Mutations in a minibinder against a bacterial antibiotic biosynthesis monooxygenase

The starting design is a 93-residue minibinder that lays two helices against its target, a bacterial antibiotic biosynthesis monooxygenase. All structures and outcomes here are computed predictions, not laboratory measurements.

Target sequence: MIARIWRGTVREADKDIYYEYLQKTGLKEYADTPGNRGVHTLRRIADGKCEFLLLTLWDSWEAIKAFAGPDYEKAVYYPEDDKYLVDRGPKVDHYEVLKS

Starting design: QDIFDFVIKLSRKVRQLAARVEVKNDKKSIKLLKKLEKKFGDVDGYLMALFDLEAAPGPDYEKEYAETEKKAQKAMKEADKLIAELEKELASQ

Backbone model:
């Protein structure tokens, strides 16, 4: 199982409307994607900003590549993400999931 | 008719076509993909405007919603047309 981690930051005032946008776009897409095993949506508020962290769980690298394309370290964005995100990385991190 | 379901399907289609355009790497497919990406932005922008209207309705809510929905439907039809054109171009040699 592979974890794919995305981070993005919005203004604190936008924390709730951006979460609702995520629920209608990216989060809904994960639920409909073959090989996705779930997503944990986290947020943290500091210094007038809200950082979102999406911890997504995947069966395989093949499932991730089918979702994100061959350049799978590149984040997938919807167009209106540009309206809300004040900080984002160009790449997402991947981790092997180990049982504790 | 869940309008946000359309934008999710469009997002997936644009990613799939973008990967095929990258392999073929011809000027016409690249130009069509750029037009499709711009129209994808238009569709998502109109659907977000509908969401904002629902969250904070004003005295002209019914009129503004109907006008924005009409623009969204037009943009959705244009996106489907561009998809068909790009798929045809990608299938050619």
């Amino acid at each position: 199982m592979i974890a794919r981690i995305w981070r993005g930051t919005v203004r604190e005032a936008d924390k709730d409307i951006y979460y609702e946008y995520l629920q209608k776009t990216g989060l809904k897409e994960y639920a409909d994607t073959p090989g996705n095993r779930g997503v944990h949506t986290l947020r943290r508020i500091a210094d007038g900003k809200c950082e979102f962290l999406l911890l997504t769980l995947w069966d395989s690298w093949e499932a991730i590549k089918a979702f994100a394309g061959p350049d799978y370290e590149k984040a997938v964005y919807y167009p209106e993400d540009d309206k809300y995100l004040v900080d984002r990385g160009p790449k997402v991190d991947h981790y092997e999931v180990l049982k504790s | 008719q869940d309008i946000f379901d359309f934008v999710i399907k469009l997002s997936r289609k644009v990613r799939q076509l973008a990967a095929r355009v990258e392999v073929k790497n011809d000027k016409k497919s690249i130009k069509l993909l750029k037009k499709l990406e711009k129209k994808f932005g238009d569709v998502d922008g109109y659907l977000m405007a509908l969401f904002d209207l629902e969250a904070a309705p004003g005295p002209d809510y019914e009129k503004e919603y109907a006008e924005t929905e009409k623009k969204a439907q037009k943009a959705m039809k244009e996106a489907d047309k561009l998809i068909a054109e790009l798929e045809k171009e990608l299938a050619s040699q």

The binder's first helix runs along the target from Lys24 to Thr33 and also reaches Phe67, Val76 and Tyr78. Its second helix covers target residues between Ile17 and Lys24 and between Tyr78 and Tyr84. Each variant mutates the working design, the best binder so far, and is compared with it.

Binder Phe40 rests against target Tyr78 and Pro79. Is F40L deleterious to predicted binding? Yes, it is deleterious. No reliable pose emerges, but leucine may cover these two rings less well than an aromatic side chain does.

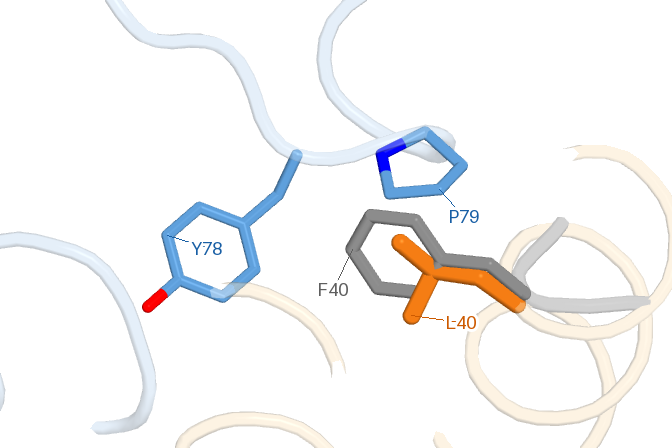
F40L overlaid on the earlier pose, with the old side chain gray, the new one orange, and target Tyr78 and Pro79 blue. Here and below, any dashes link polar atoms that lie close in one sampled model; only those that persist from model to model count as bonds in the text.

Binder Asp44 touches target Tyr21, Pro79 and Glu80, hydrogen bonding to Tyr21 and the Glu80 backbone while lying near that glutamate's negative charge. Which direction does predicted binding move with D44K? Sharply downward. The pose is uncertain, but aspartate's hydrogen bonds probably matter more than relieving charge repulsion.

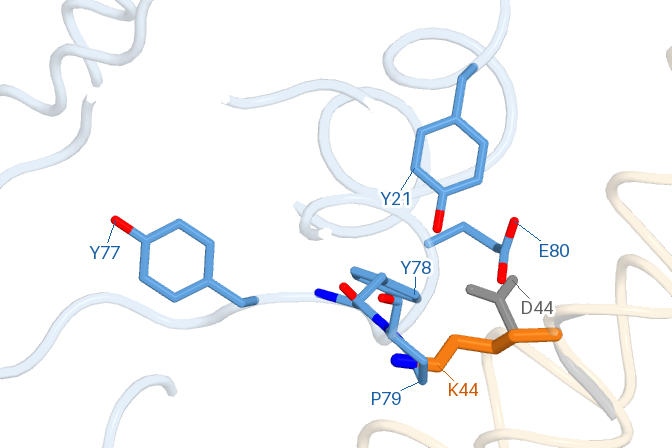
D44K overlaid on the earlier pose, near target Tyr21, Pro79 and Glu80.

Binder Met48 nestles among target Ile17, Tyr21, Glu80 and Tyr84. Does M48E weaken the modelled interaction? Yes, it weakens it. The variant cannot be placed reliably, though a carboxylate seems ill suited to a largely hydrophobic site beside Glu80.

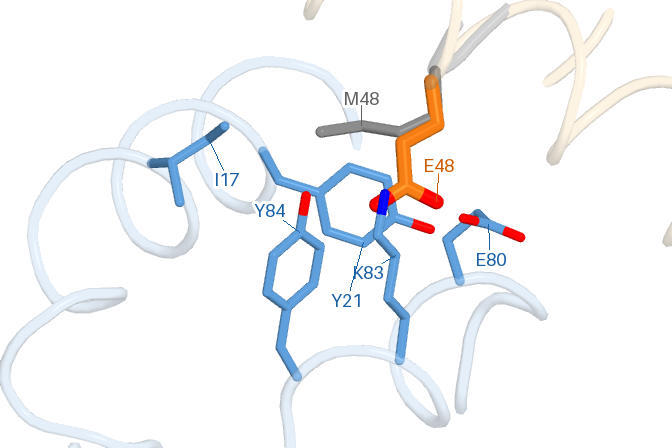
M48E overlaid on the earlier pose, near target Ile17, Tyr21, Glu80 and Tyr84.

At that same methionine, how does M48H look for binding? Poor; predicted binding deteriorates. Histidine touches target Glu80, Lys83 and Tyr84 and hydrogen bonds to Tyr84, but leaves Ile17 and Tyr21. The polar contact apparently cannot repay the lost hydrophobic packing.

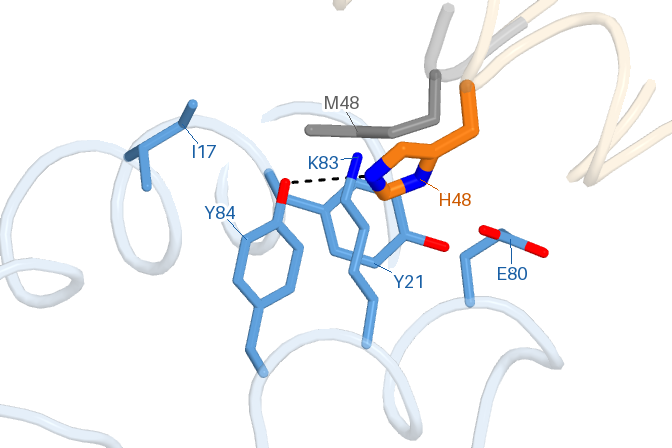
M48H among target Ile17, Tyr21, Glu80, Lys83 and Tyr84.

Binder Arg12 forms a salt bridge with target Glu29 and hydrogen bonds to Thr33 and the backbones of Glu29 and Asp32. Does R12K make the binder bind better? No, predicted binding stays about the same, and Arg12 is retained. Lysine merely leans on Glu29, which suggests that arginine's polar network adds little here.

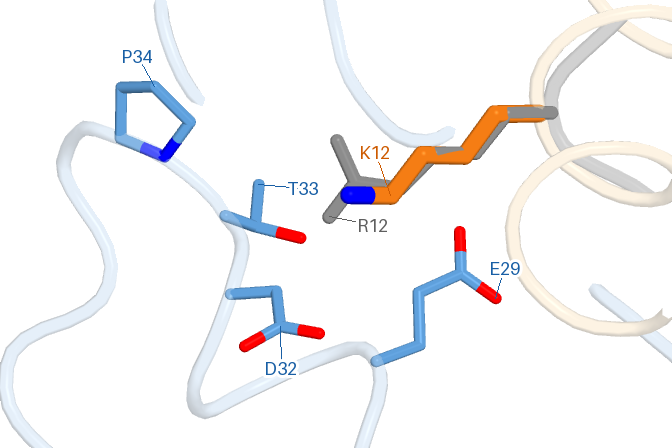
R12K beside target Glu29, Asp32 and Thr33.

Binder Ala19 grazes target Pro70, while binder Asp52 forms a salt bridge with target Lys83. What would you anticipate from A19F and D52L together? A large predicted improvement, and both enter the working design. Phe19 settles against Pro70, and Leu52 trades the salt bridge for contact with target Ile17. Binder Asp44 also no longer lies close to the charge of target Glu80. Added hydrophobic contact plausibly explains the gain, but neither mutation can be credited alone.

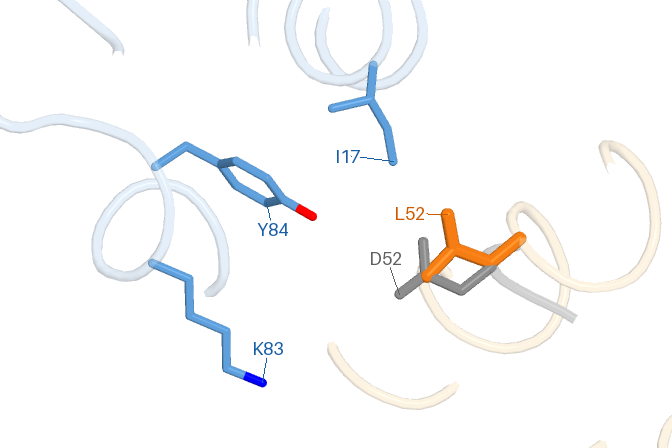
D52L near target Ile17, Lys83 and Tyr84.

In this new working design, Asp44 still hydrogen bonds to target Tyr21 and the Glu80 backbone. Is D44K deleterious here? Yes, it is predicted to be strongly deleterious. Again there is no dependable pose, perhaps because lysine's side chain is long and cannot accept hydrogen bonds.

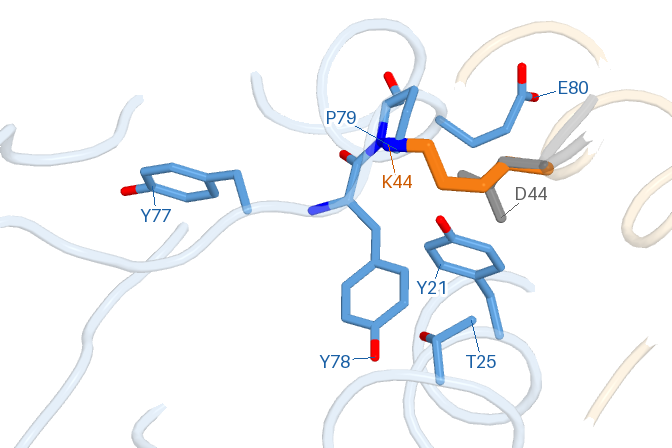
D44K overlaid on the working design's pose, near target Tyr21, Thr25 and Glu80.

Which direction does predicted binding move when D44R replaces the same aspartate? Steeply downward. With the pose unresolved, the likely reason is that arginine shares lysine's drawbacks, putting a long, positive donor where a short acceptor fits.

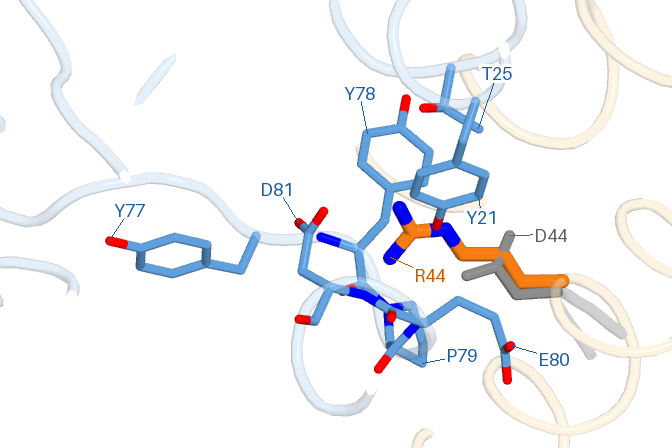
D44R overlaid on the earlier pose, near target Tyr21, Glu80 and Asp81.

Binder Ile8, in the first helix, lies against target Lys28 and Glu29. Does I8P weaken the interaction? No, the modelled interaction tightens, and Pro8 is carried forward. Proline touches the same two residues. Elsewhere, binder Ser11 gains a hydrogen bond to target Glu29 as binder Arg12 releases it, and binder Asp44 and Leu47 gain contacts with target Tyr78 and Tyr21, respectively. Proline usually disrupts helices, but here its compact ring may let the binder settle more snugly.

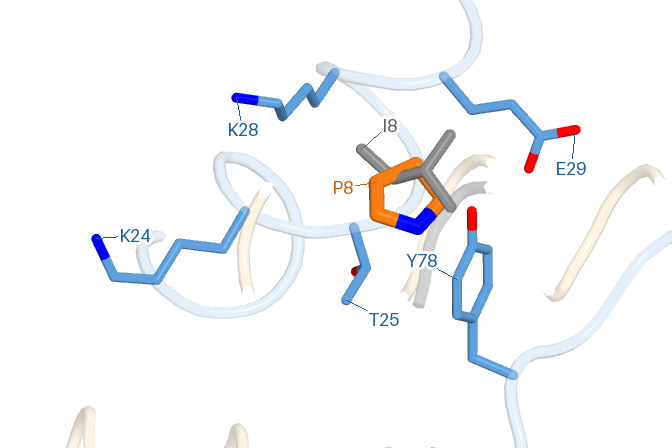
I8P beside target Thr25, Lys28 and Glu29.

Binder Asp44 now touches target Tyr21, Tyr78, Pro79 and Glu80, with its hydrogen bonds intact. How does D44S look? Poor; predicted binding falls. Serine keeps only the Pro79 contact, and binder Phe40 and Leu47 lose some packing too. Serine is probably too short to reach aspartate's partners.

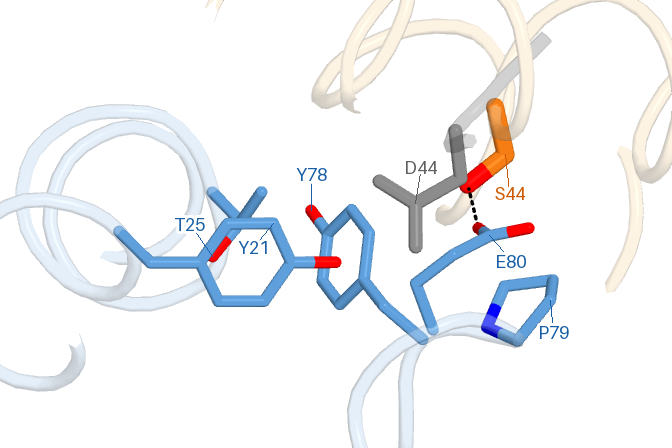
D44S among target Tyr21, Tyr78, Pro79 and Glu80.

Binder Arg15 forms a salt bridge with target Glu29, hydrogen bonds to the Phe67 backbone and touches Val76. Does R15Q make the binder bind better? No, it is predicted to bind far worse. Glutamine still touches Val76 and hydrogen bonds to the backbone of target Ala68 instead, but has no charge. Binder Arg12 regains its salt bridge to Glu29 while binder Ser11 loses its bond there, so the placement of the positive charge seems to matter.

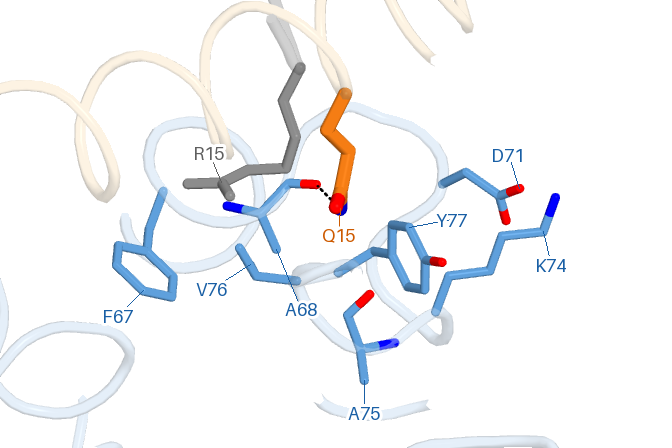
R15Q near target Phe67, Ala68 and Val76.

While Arg15 links target Glu29 and Phe67, binder Phe51 lies across target Ile17, Glu20 and Lys24. What would you anticipate from R15Y with F51R? A large decline in predicted binding. No trustworthy pose results. Losing the salt bridge and placing a positive charge near Lys24 could both hurt, but their effects cannot be separated.

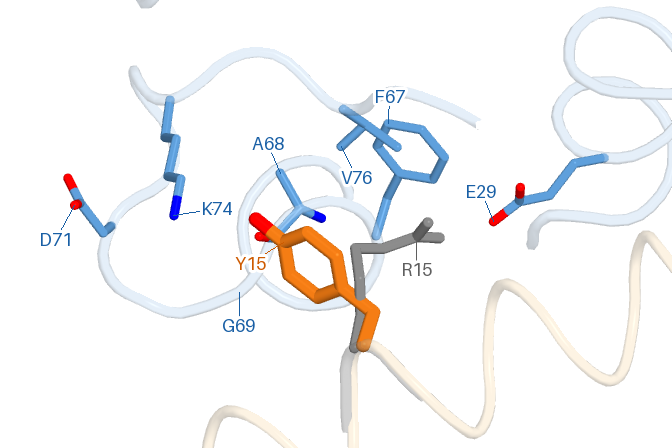
R15Y overlaid on the earlier pose, near target Glu29, Phe67 and Val76.

Binder Pro8 contacts target Lys28 and Glu29, and binder Leu52 now only brushes target Ile17 and Tyr84. Is P8Y with L52M deleterious? Yes, predicted binding suffers. Tyr8 extends to target Asp32, which also pairs with binder Arg12, and Met52 rests on Ile17. Binder Ser11 loses its hydrogen bond to Glu29, and binder Asp44 and Leu47 lose some packing. These losses may outweigh the gains, though this variant alone cannot assign blame.

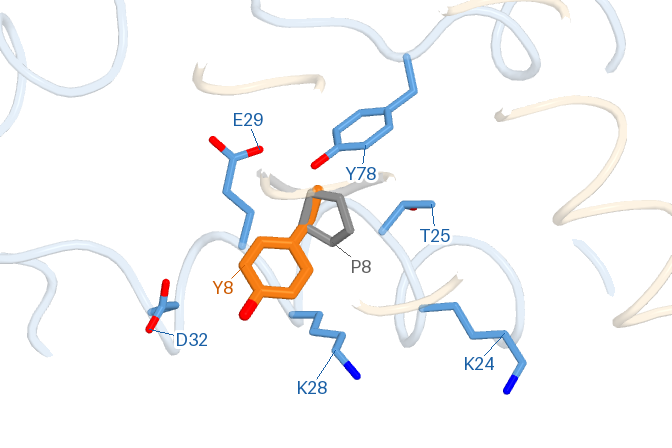
P8Y, from the double mutant, beside target Lys28, Glu29 and Asp32.

Which direction does predicted binding move with P8Y alone? Downward, so the decline does not require L52M. Tyrosine again touches target Lys28, Glu29 and Asp32, and binder Ser11 again loses its hydrogen bond. The bulky ring may undo the fit that proline allows.

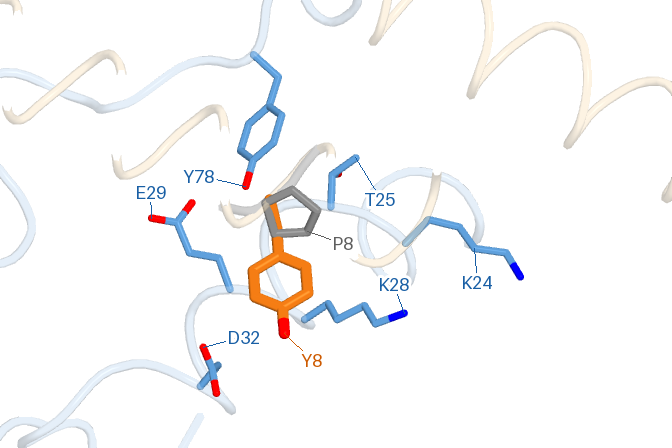
P8Y alone beside target Lys28, Glu29 and Asp32.

Binder Phe40 still sits on target Tyr78 and Pro79. Does F40W weaken the interaction? No, the modelled interaction is essentially unaffected, and Phe40 stays. Tryptophan meets the same partners. Taken with the leucine variant, this suggests that an aromatic face matters and extra size adds little.

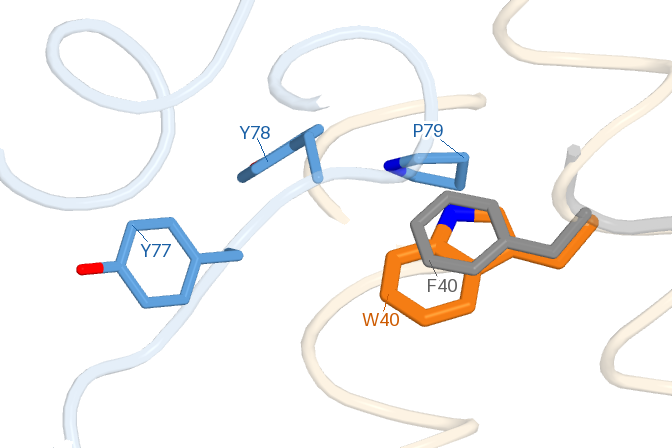
F40W beside target Tyr77, Tyr78 and Pro79.

Binder Phe51 covers target Ile17, Glu20 and Lys24. How does F51I look? Promising: predicted binding improves, and Ile51 joins the working design. Isoleucine keeps those partners and adds target Tyr21, although binder Leu47 loses touch with target Thr25. The smaller, branched side chain probably fits this helical surface more closely.

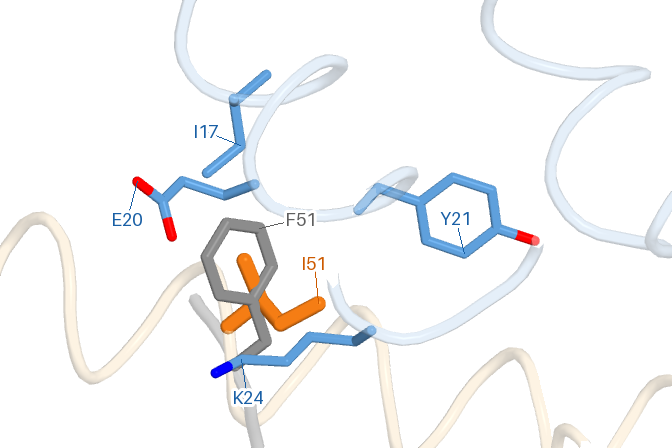
F51I among target Ile17, Glu20, Tyr21 and Lys24.

The best design overall carries I8P, A19F, F51I and D52L. Its interface is modelled with confidence, and it is predicted to bind far better than the start.

Final design: QDIFDFVPKLSRKVRQLAFRVEVKNDKKSIKLLKKLEKKFGDVDGYLMALILLEAAPGPDYEKEYAETEKKAQKAMKEADKLIAELEKELASQ

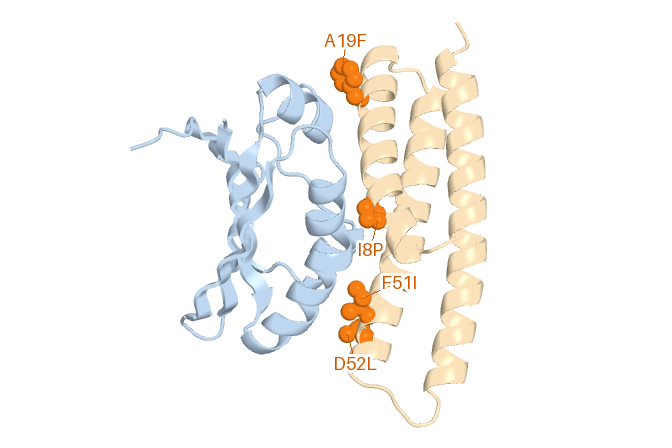
The final complex, with the target pale blue, the binder pale orange, and side chains that differ from the start as orange spheres.

Against this target, the predictions favor two polar anchors on the binder. Asp44 supplies a short hydrogen bond acceptor for target Tyr21 and the Glu80 backbone, and Arg15 joins target Glu29 to the Phe67 backbone. Binder position 12, despite its many starting contacts, tolerates lysine.

Around these anchors, the predictions favor well-fitted nonpolar side chains: an aromatic at binder position 40 for target Tyr78 and Pro79, methionine at 48 for Tyr21 and Tyr84, isoleucine at 51 for the helix from Ile17 to Lys24, and compact proline at 8 for Lys28 and Glu29. Binder Phe19 and Leu52 are favored as a pair, reaching target Pro70 and Ile17. The predictions argue against lysine, arginine or serine at binder position 44, loss of the charge at 15, glutamate or histidine at 48, leucine at 40 and bulky tyrosine at 8.